Mutations in a minibinder designed against a DUF86 domain-containing protein

The target was a DUF86 domain-containing protein from Actinomycetes.

Target sequence: MRRDAVFLADIVLSADKVAAYLQGLSREHFGADELRQDAVIRHLSLIGEAASSISEETRAQRPDIPWRLVRGMRNMLIHQYFDVDLDIVYNTATINVPVLAEQAIEFLDILDPELGEKLRGRDARADHSE

Starting binder sequence: MSVSEEIIEELEEIYEEMAEFMDELAEEEEDADEEDKEEYSRLLYALMELLMSLQIIIYRLRKAMQ

The two are predicted to dock like this:
Amino acid sequence: MRRDAVFLADIVLSADKVAAYLQGLSREHFGADELRQDAVIRHLSLIGEAASSISEETRAQRPDIPWRLVRGMRNMLIHQYFDVDLDIVYNTATINVPVLAEQAIEFLDILDPELGEKLRGRDARADHSE
Amino acid sequence: MSVSEEIIEELEEIYEEMAEFMDELAEEEEDADEEDKEEYSRLLYALMELLMSLQIIIYRLRKAMQ
């Protein structure tokens, strides 16, 4: 239960990294930037791994979240038979991941409201106001 | 049930049918020869991208109804 909330937080944090790496970057420029490609692929894989670690009982509370697809991302992005398709990586990172992050933070607010609040930056303001 | 909700439910059914088809292909890939495994893997990769796109459409349609 509490470990599941940590895995949801990991999804949100990795999604934030993906957004930061892609901040305003076109598909063309992404295709020329191997370091960002590797960083994005790594965090997509971490998202899939975190989703796989969440219990079935917890996943059943939000069946609208595409758990099967998210858990499969690591295996599909790291494939021994062919190079990863950068169009798929870019589209997943720019389209699917932001939606998943919204779903994950909404669900985290239910499972562990305090941790959800920390991810929204409230602890930074509390520290500042002292 | 509204027309919009009926359409969204139909899209969700299509999503589930395609996901089941993807499961069947994954089982076939396990038993395939090495050459066929690569082809199955490409098909599974494409299906995953299609399902991710369909899920986004369904998500956005349901949000619009709220």
């Amino acid at each position: 239960m509490r470990r599941d909330a940590v895995f949801l937080a990991d999804i949100v944090l990795s999604a934030d990294k993906v957004a930061a790496y892609l901040q305003g970057l076109s598909r063309e420029h992404f295709g020329a930037d191997e370091l960002r490609q590797d960083a994005v692929i790594r965090h997509l894989s971490l998202i899939g791994e975190a989703a796989s670690s969440i219990s079935e009982e917890t996943r059943a509370q939000r069946p609208d979240i595409p758990w099967r697809l998210v858990r499969g991302m690591r295996n599909m992005l790291i494939h021994q038979y062919f190079d990863v398709d950068l169009d798929i990586v870019y589209n997943t990172a720019t389209i699917n991941v932001p939606v998943l992050a919204e779903q994950a933070i909404e669900f985290l607010d239910i499972l562990d409201p305090e941790l959800g609040e920390k991810l929204r930056g409230r602890d930074a303001r509390a520290d500042h106001s002292e | 049930m509204s027309v919009s909700e009926e359409i969204i439910e139909e899209l969700e059914e299509i999503y589930e049918e395609m996901a089941e088809f993807m499961d069947e292909l994954a089982e076939e890939e396990e038993d395939a020869d090495e050459e066929d495994k690569e082809e199955y893997s490409r098909l599974l990769y494409a299906l995953m991208e299609l399902l991710m796109s369909l899920q986004i459409i369904i998500y956005r349609l349901r949000k619009a109804m709220q």

All structures and outcomes described here were predicted computationally, and none was verified by experiment.

Trial 1 introduced Y45W in the binder's second helix, and predicted affinity rose sharply. The tyrosine had lain against target M76, F82, D85 and I88, hydrogen bonding to the D85 backbone. Tryptophan exchanged F82 for target Q80 and V84 and bonded to the backbone of target D83 instead. Its larger ring probably filled this partly hydrophobic site better while still offering a hydrogen bond donor. Elsewhere, binder E16, E29 and L44 engaged target R68, Q80 and M76, respectively. This design became the template, the best so far and the basis for further mutations.

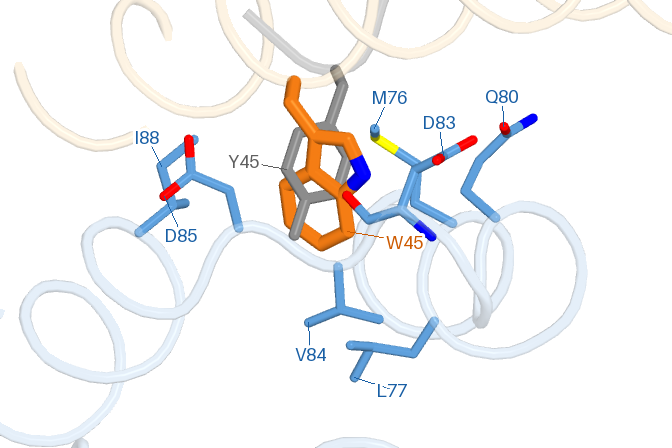
Binder mutation Y45W near target M76, Q80, D83, V84 and I88, with the old side chain in gray, the new one in orange and target residues in blue. Throughout, dashed lines are the polar contacts of just the one model drawn; the discussion ignores those that don't recur across predictions.

Trial 2 combined E30R with the reversion W45Y and was predicted to bind far worse. Position 30, in the first helix, had no stable contact with the target as either residue. The tyrosine resumed its earlier contacts, and binder hydrogen bonds to target Q80 disappeared. Given trial 1, removal of the tryptophan was the likely cause.

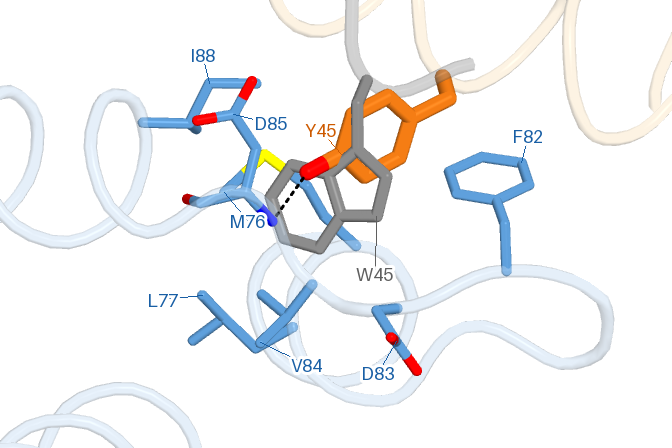
Binder mutation W45Y near target M76, F82, D83, D85 and I88.

In trial 3, the second-helix pair L51A and Q55N underperformed the template in silico. Alanine still touched target L69. The shorter amide at position 55 kept target P66 and bonded to the backbone of target D64, but no longer reached L69, while binder M52 lost target M73 and T92. New polar contacts apparently did not compensate for looser packing, although the two mutations were not separated.

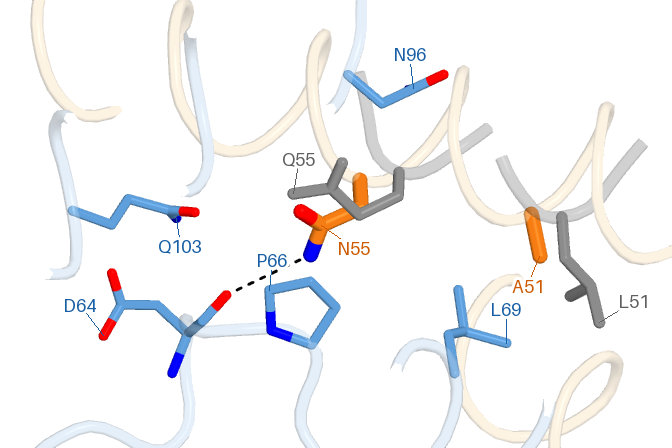
Binder mutations Q55N and L51A with target D64, P66 and L69.

Trial 4 tested D23H with Q55L, and predicted affinity fell steeply. In the first helix, D23 had formed a salt bridge with target R68, whereas histidine made no lasting contact. Leucine at position 55 met target P66 and L69 as glutamine had. The broken salt bridge was the more evident explanation, though a cost from Q55L could not be excluded.

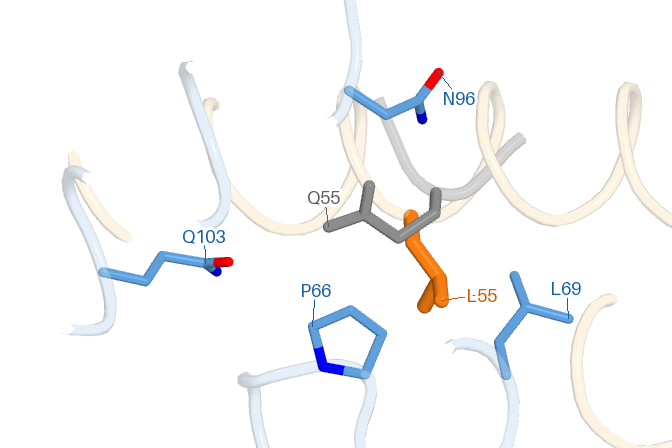
Binder mutation Q55L with target P66, L69, N96 and Q103.

The single mutation I56T, in trial 5, was predicted to be harmful. From the second helix, isoleucine had rested against target I95, N96 and V99. Threonine kept V99 and hydrogen bonded to N96 but lost I95, and binder M52 again parted from target M73 and T92. Hydrophobic coverage seemed to be worth more here than an added hydrogen bond.

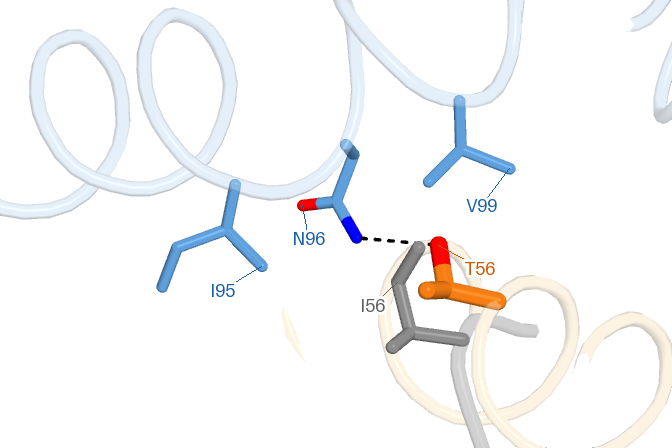
Binder mutation I56T beside target I95, N96 and V99.

Trial 6 made D23R alone and gave a much lower predicted affinity. The salt bridge to target R68 vanished, and the new arginine found no other partner. Replacing an attractive charge with a potentially repulsive one plausibly accounted for the drop, in line with the loss of the same bridge in trial 4.

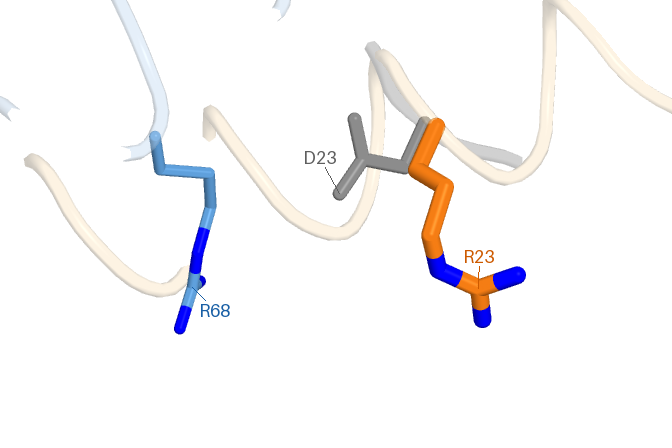
Binder mutation D23R with target R68.

In trial 7, M48L left predicted affinity essentially unchanged. This second-helix methionine had touched target L69, G72, M73 and M76, while leucine reached only L69 and M73. A hydrophobic residue with a smaller footprint appeared sufficient, but it offered no advantage, and the template retained M48.

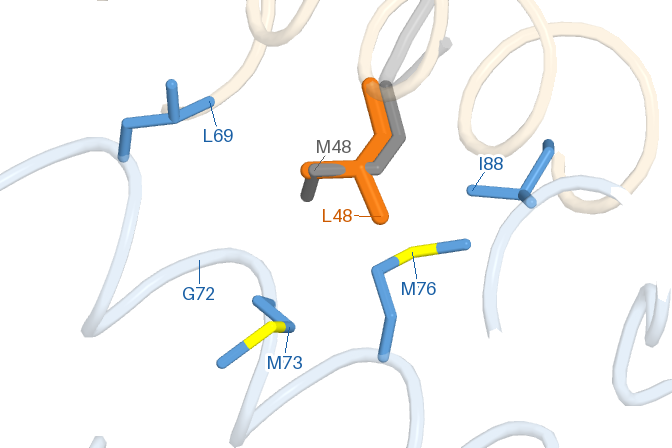
Binder mutation M48L near target L69, G72, M73 and M76.

Trial 8 paired A19V with M22F in the first helix and outperformed the template in silico. Valine lay against target R68, as alanine had, and phenylalanine added target G72 to the existing contact with target M76. Because glycine has no side chain, it can leave a hollow on a helix that an aromatic ring may cover. The added bulk seemingly outweighed a lost salt bridge between binder E16 and target R68. Neither mutation was tested alone, and both entered the template.

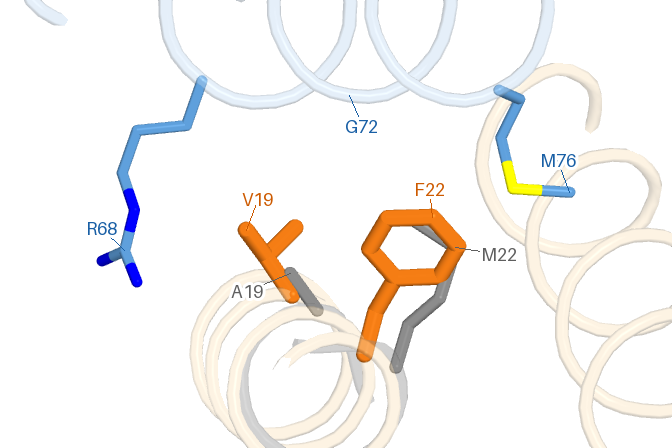
Binder mutations M22F and A19V with target R68, G72 and M76.

With F22Y and L44V, the design in trial 9 was predicted to bind much worse. Tyrosine left target G72 and M76 for target L69, whereas valine at position 44 stayed in contact with M76. Binder W45 also lost its bond to the target D83 backbone. The added hydroxyl may have been hard to accommodate where the phenyl ring had sat, but the shorter valine could also have contributed.

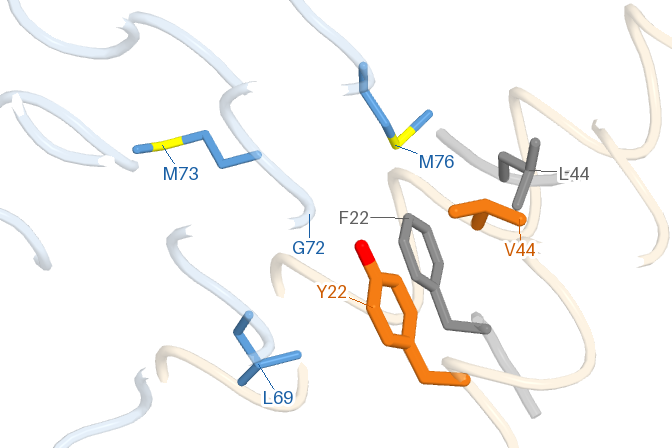
Binder mutations F22Y and L44V near target L69, G72, M73 and M76.

Trial 10 introduced Y59S and R60H, which together were predicted to be very harmful. Near the end of the second helix, Y59 had covered target V99 and Q103 and hydrogen bonded to target E102, while binder R60 had only grazed target I95. Neither replacement maintained a contact. The tyrosine, having made the more extensive interactions, was probably the greater loss.

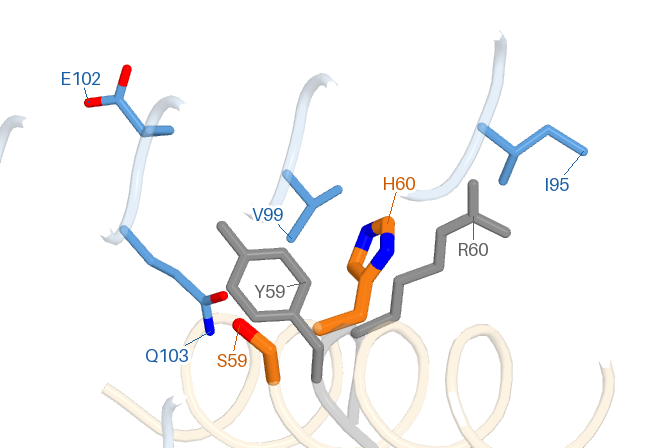
Binder mutations Y59S and R60H with target I95, V99, E102 and Q103.

In trial 11, L51N was predicted to be harmless, and the template stayed as it was. Leucine had leaned on target L69, which asparagine only brushed. This contact therefore seemed to contribute little, making Q55N the likelier source of the decline in trial 3.

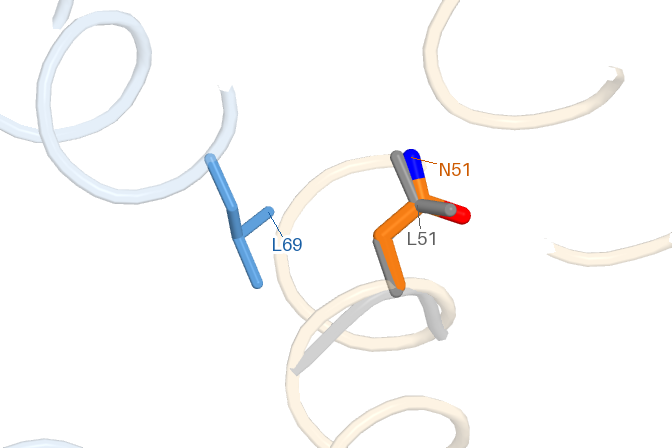
Binder mutation L51N beside target L69.

Trial 12 combined E29H with I56N, and predicted affinity was far lower. Neither residue at position 29 held a persistent contact in this comparison. Asparagine at position 56 remained against target N96 and V99 but lost target I95, as threonine had, and binder W45, M48 and M52 also gave up interactions. The result again suggested that a polar side chain suited position 56 poorly.

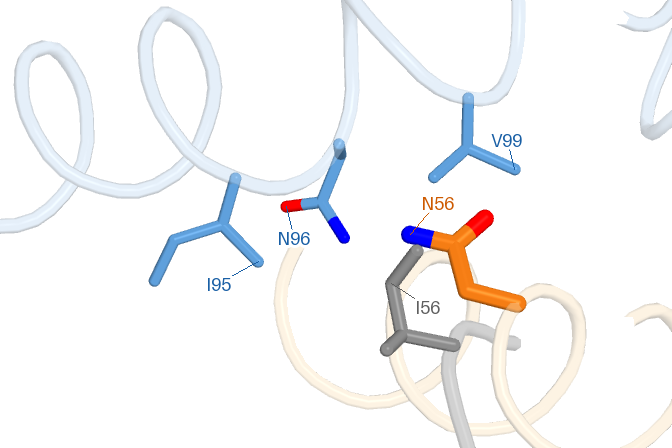
Binder mutation I56N with target I95, N96 and V99.

The mutation in trial 13, S41L in the second helix, lowered predicted affinity. Serine had made only marginal contact with target M76, whereas leucine settled against target Q80. Although some contacts formed elsewhere, binder W45 lost its bond to target D83, binder M48 left target G72, and binder M52 left target M73. The bulkier residue may have disturbed the seating of the helix.

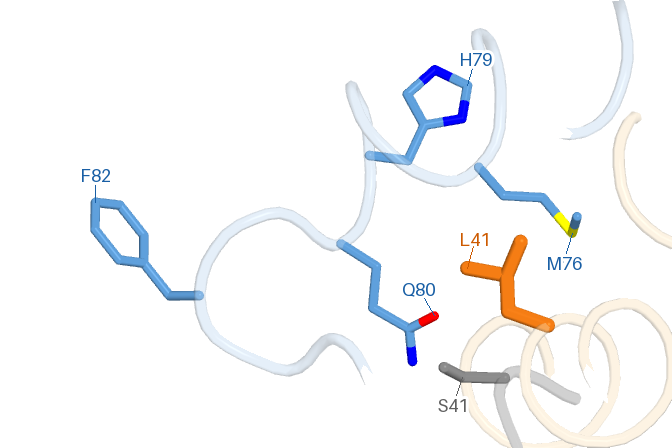
Binder mutation S41L near target M76, H79, Q80 and F82.

Trial 14, comprising E49V and I56F, greatly underperformed in silico. Valine preserved the glutamate's contact with target I88, but phenylalanine retained only target V99, losing I95 and N96. The binder shifted on the target, and its Y15 and F22 came away from target L69, G72 and M76. An oversized ring at position 56 could explain the displacement, though the two mutations were not tested separately.

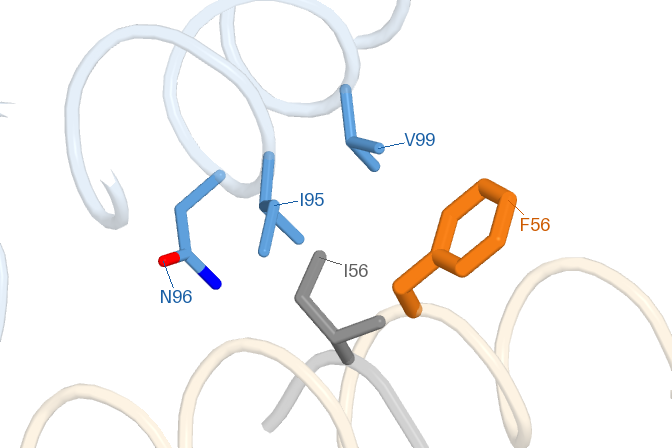
Binder mutation I56F beside target I95, N96 and V99.

When trial 15 introduced L51Y, predicted affinity fell sharply. Tyrosine still met target L69, but binder Q55 no longer did. Binder M52 lost target M73, and binder W45 hydrogen bonded to target Q80 in place of D83. Since asparagine had been tolerated at position 51, crowding by the large ring was a likelier cause than its polarity.

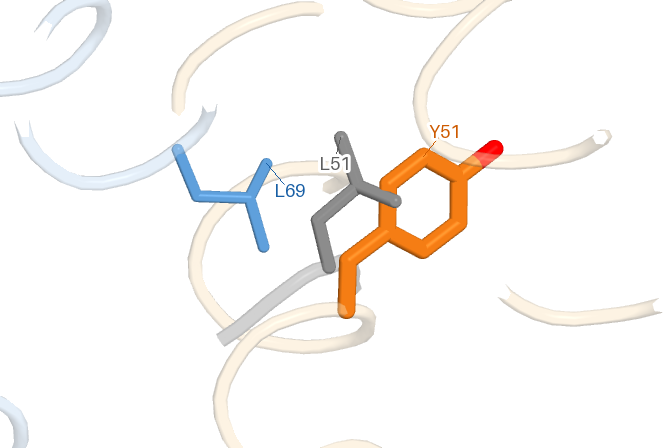
Binder mutation L51Y with target L69.

Trial 16 made E49G in the second helix, and the design was predicted to bind better. Glutamate had lain against target I88, which glycine scarcely reached. The contacts did not explain the gain, and glycine usually destabilizes helices, although removing a charge from beside a hydrophobic residue may have helped. E49G was carried into the template.

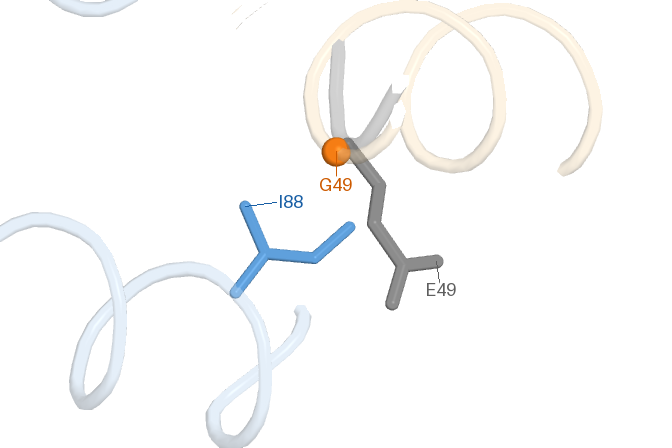
Binder mutation E49G beside target I88.

In trial 17, D23E together with A46K was predicted to be helpful. Aspartate had paired with target R68 alone, whereas glutamate, longer by a methylene group, formed salt bridges with both R68 and target R71. Binder E16 also regained its bridge to R68. Position 46 stayed at the fringe of target I88 as either residue, so the extended charge network was the more plausible, though unproven, source of the gain. Both mutations joined the template.

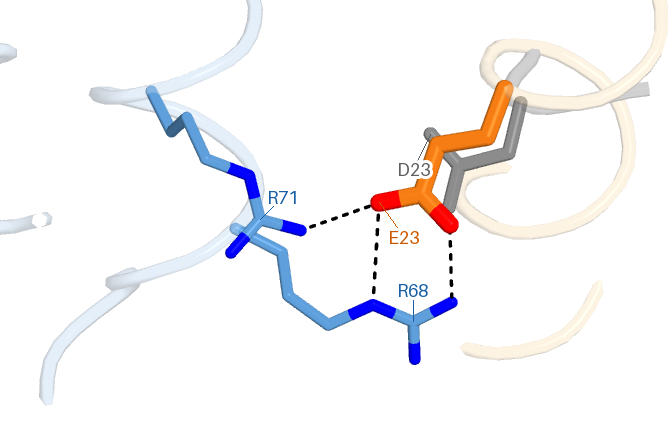
Binder mutation D23E with target R68 and R71.

Trial 18 tested E29K and L51A, and the design matched the template in silico without replacing it. In this template binder E29 and S41 had hydrogen bonded to target Q80, and both bonds were lost. Alanine still contacted target L69, although binder Q55 ceased to. The bonds to Q80 appeared dispensable, and position 51 again accepted a smaller residue.

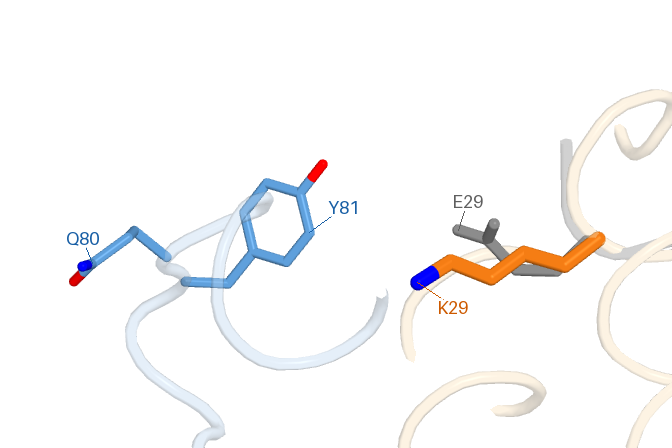
Binder mutation E29K near target Q80 and Y81.

Trial 19 paired V19D with Y59A and was predicted to bind far worse. Aspartate replaced the valine's nonpolar contact with target R68 by a salt bridge, but binder E23 lost target R71 and binder F22 lost target G72. Alanine at position 59 gave up target E102 and Q103 and hardly reached V99. Removal of the tyrosine probably mattered, as in trial 10, though V19D may have added to the cost.

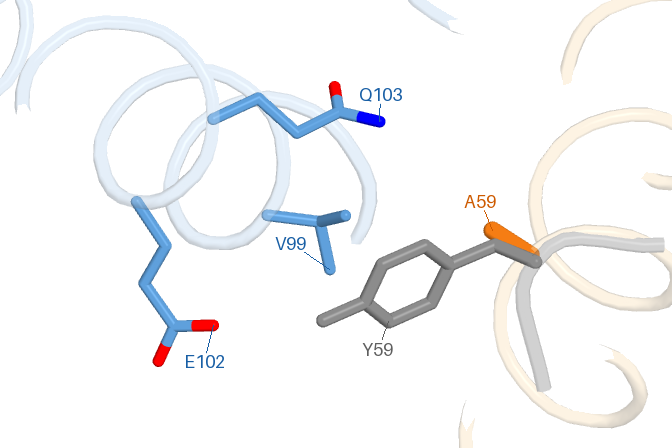
Binder mutation Y59A with target V99, E102 and Q103.

The best design overall came from trial 17 and carried A19V, M22F, D23E, Y45W, A46K and E49G. It was predicted to bind far better than the starting design, and its interface was modelled with confidence.

Final binder sequence: MSVSEEIIEELEEIYEEMVEFFEELAEEEEDADEEDKEEYSRLLWKLMGLLMSLQIIIYRLRKAMQ

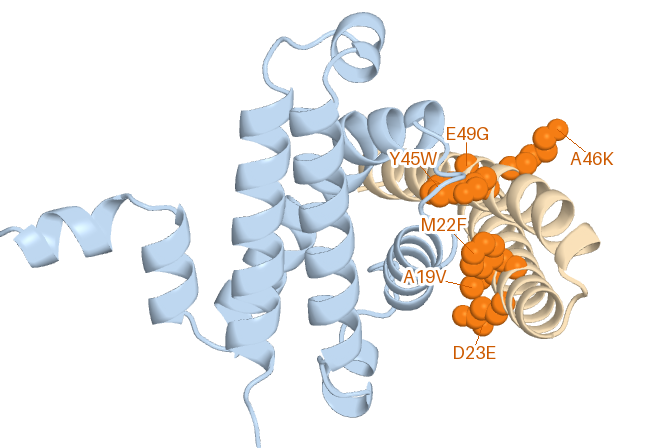
The final complex, with the target in pale blue, the binder in pale orange and side chains that differ from the start as orange spheres.

Taken together, the predictions favored a largely hydrophobic face on the binder's second helix. Its best-supported feature was tryptophan at position 45, set among target M73, M76, L77, V84 and I88 and bonded to the D83 backbone. Farther along, the favored binder residues were methionine or leucine at 48 against target L69 and M73, isoleucine at 56 against target I95 and V99, and, judging from paired mutations, glutamine at 55 by target P66 and tyrosine at 59 by target V99, E102 and Q103. Binder M52 also lay in this face but was never varied. On the first helix, the predictions favored valine at 19 together with phenylalanine at 22, the latter over target G72 and M76, and an acidic residue at 23, with glutamate reaching both target R68 and R71.

Glycine was preferred to glutamate at binder position 49, while position 29 tolerated a charge reversal and position 51 tolerated smaller residues. The predictions argued against a positive charge at 23, polar residues at 56, and added bulk in the form of leucine at 41 or tyrosine at 51. With less certainty, because each was tested only alongside another mutation, they also disfavored tyrosine at 22, phenylalanine at 56 and small side chains at 59.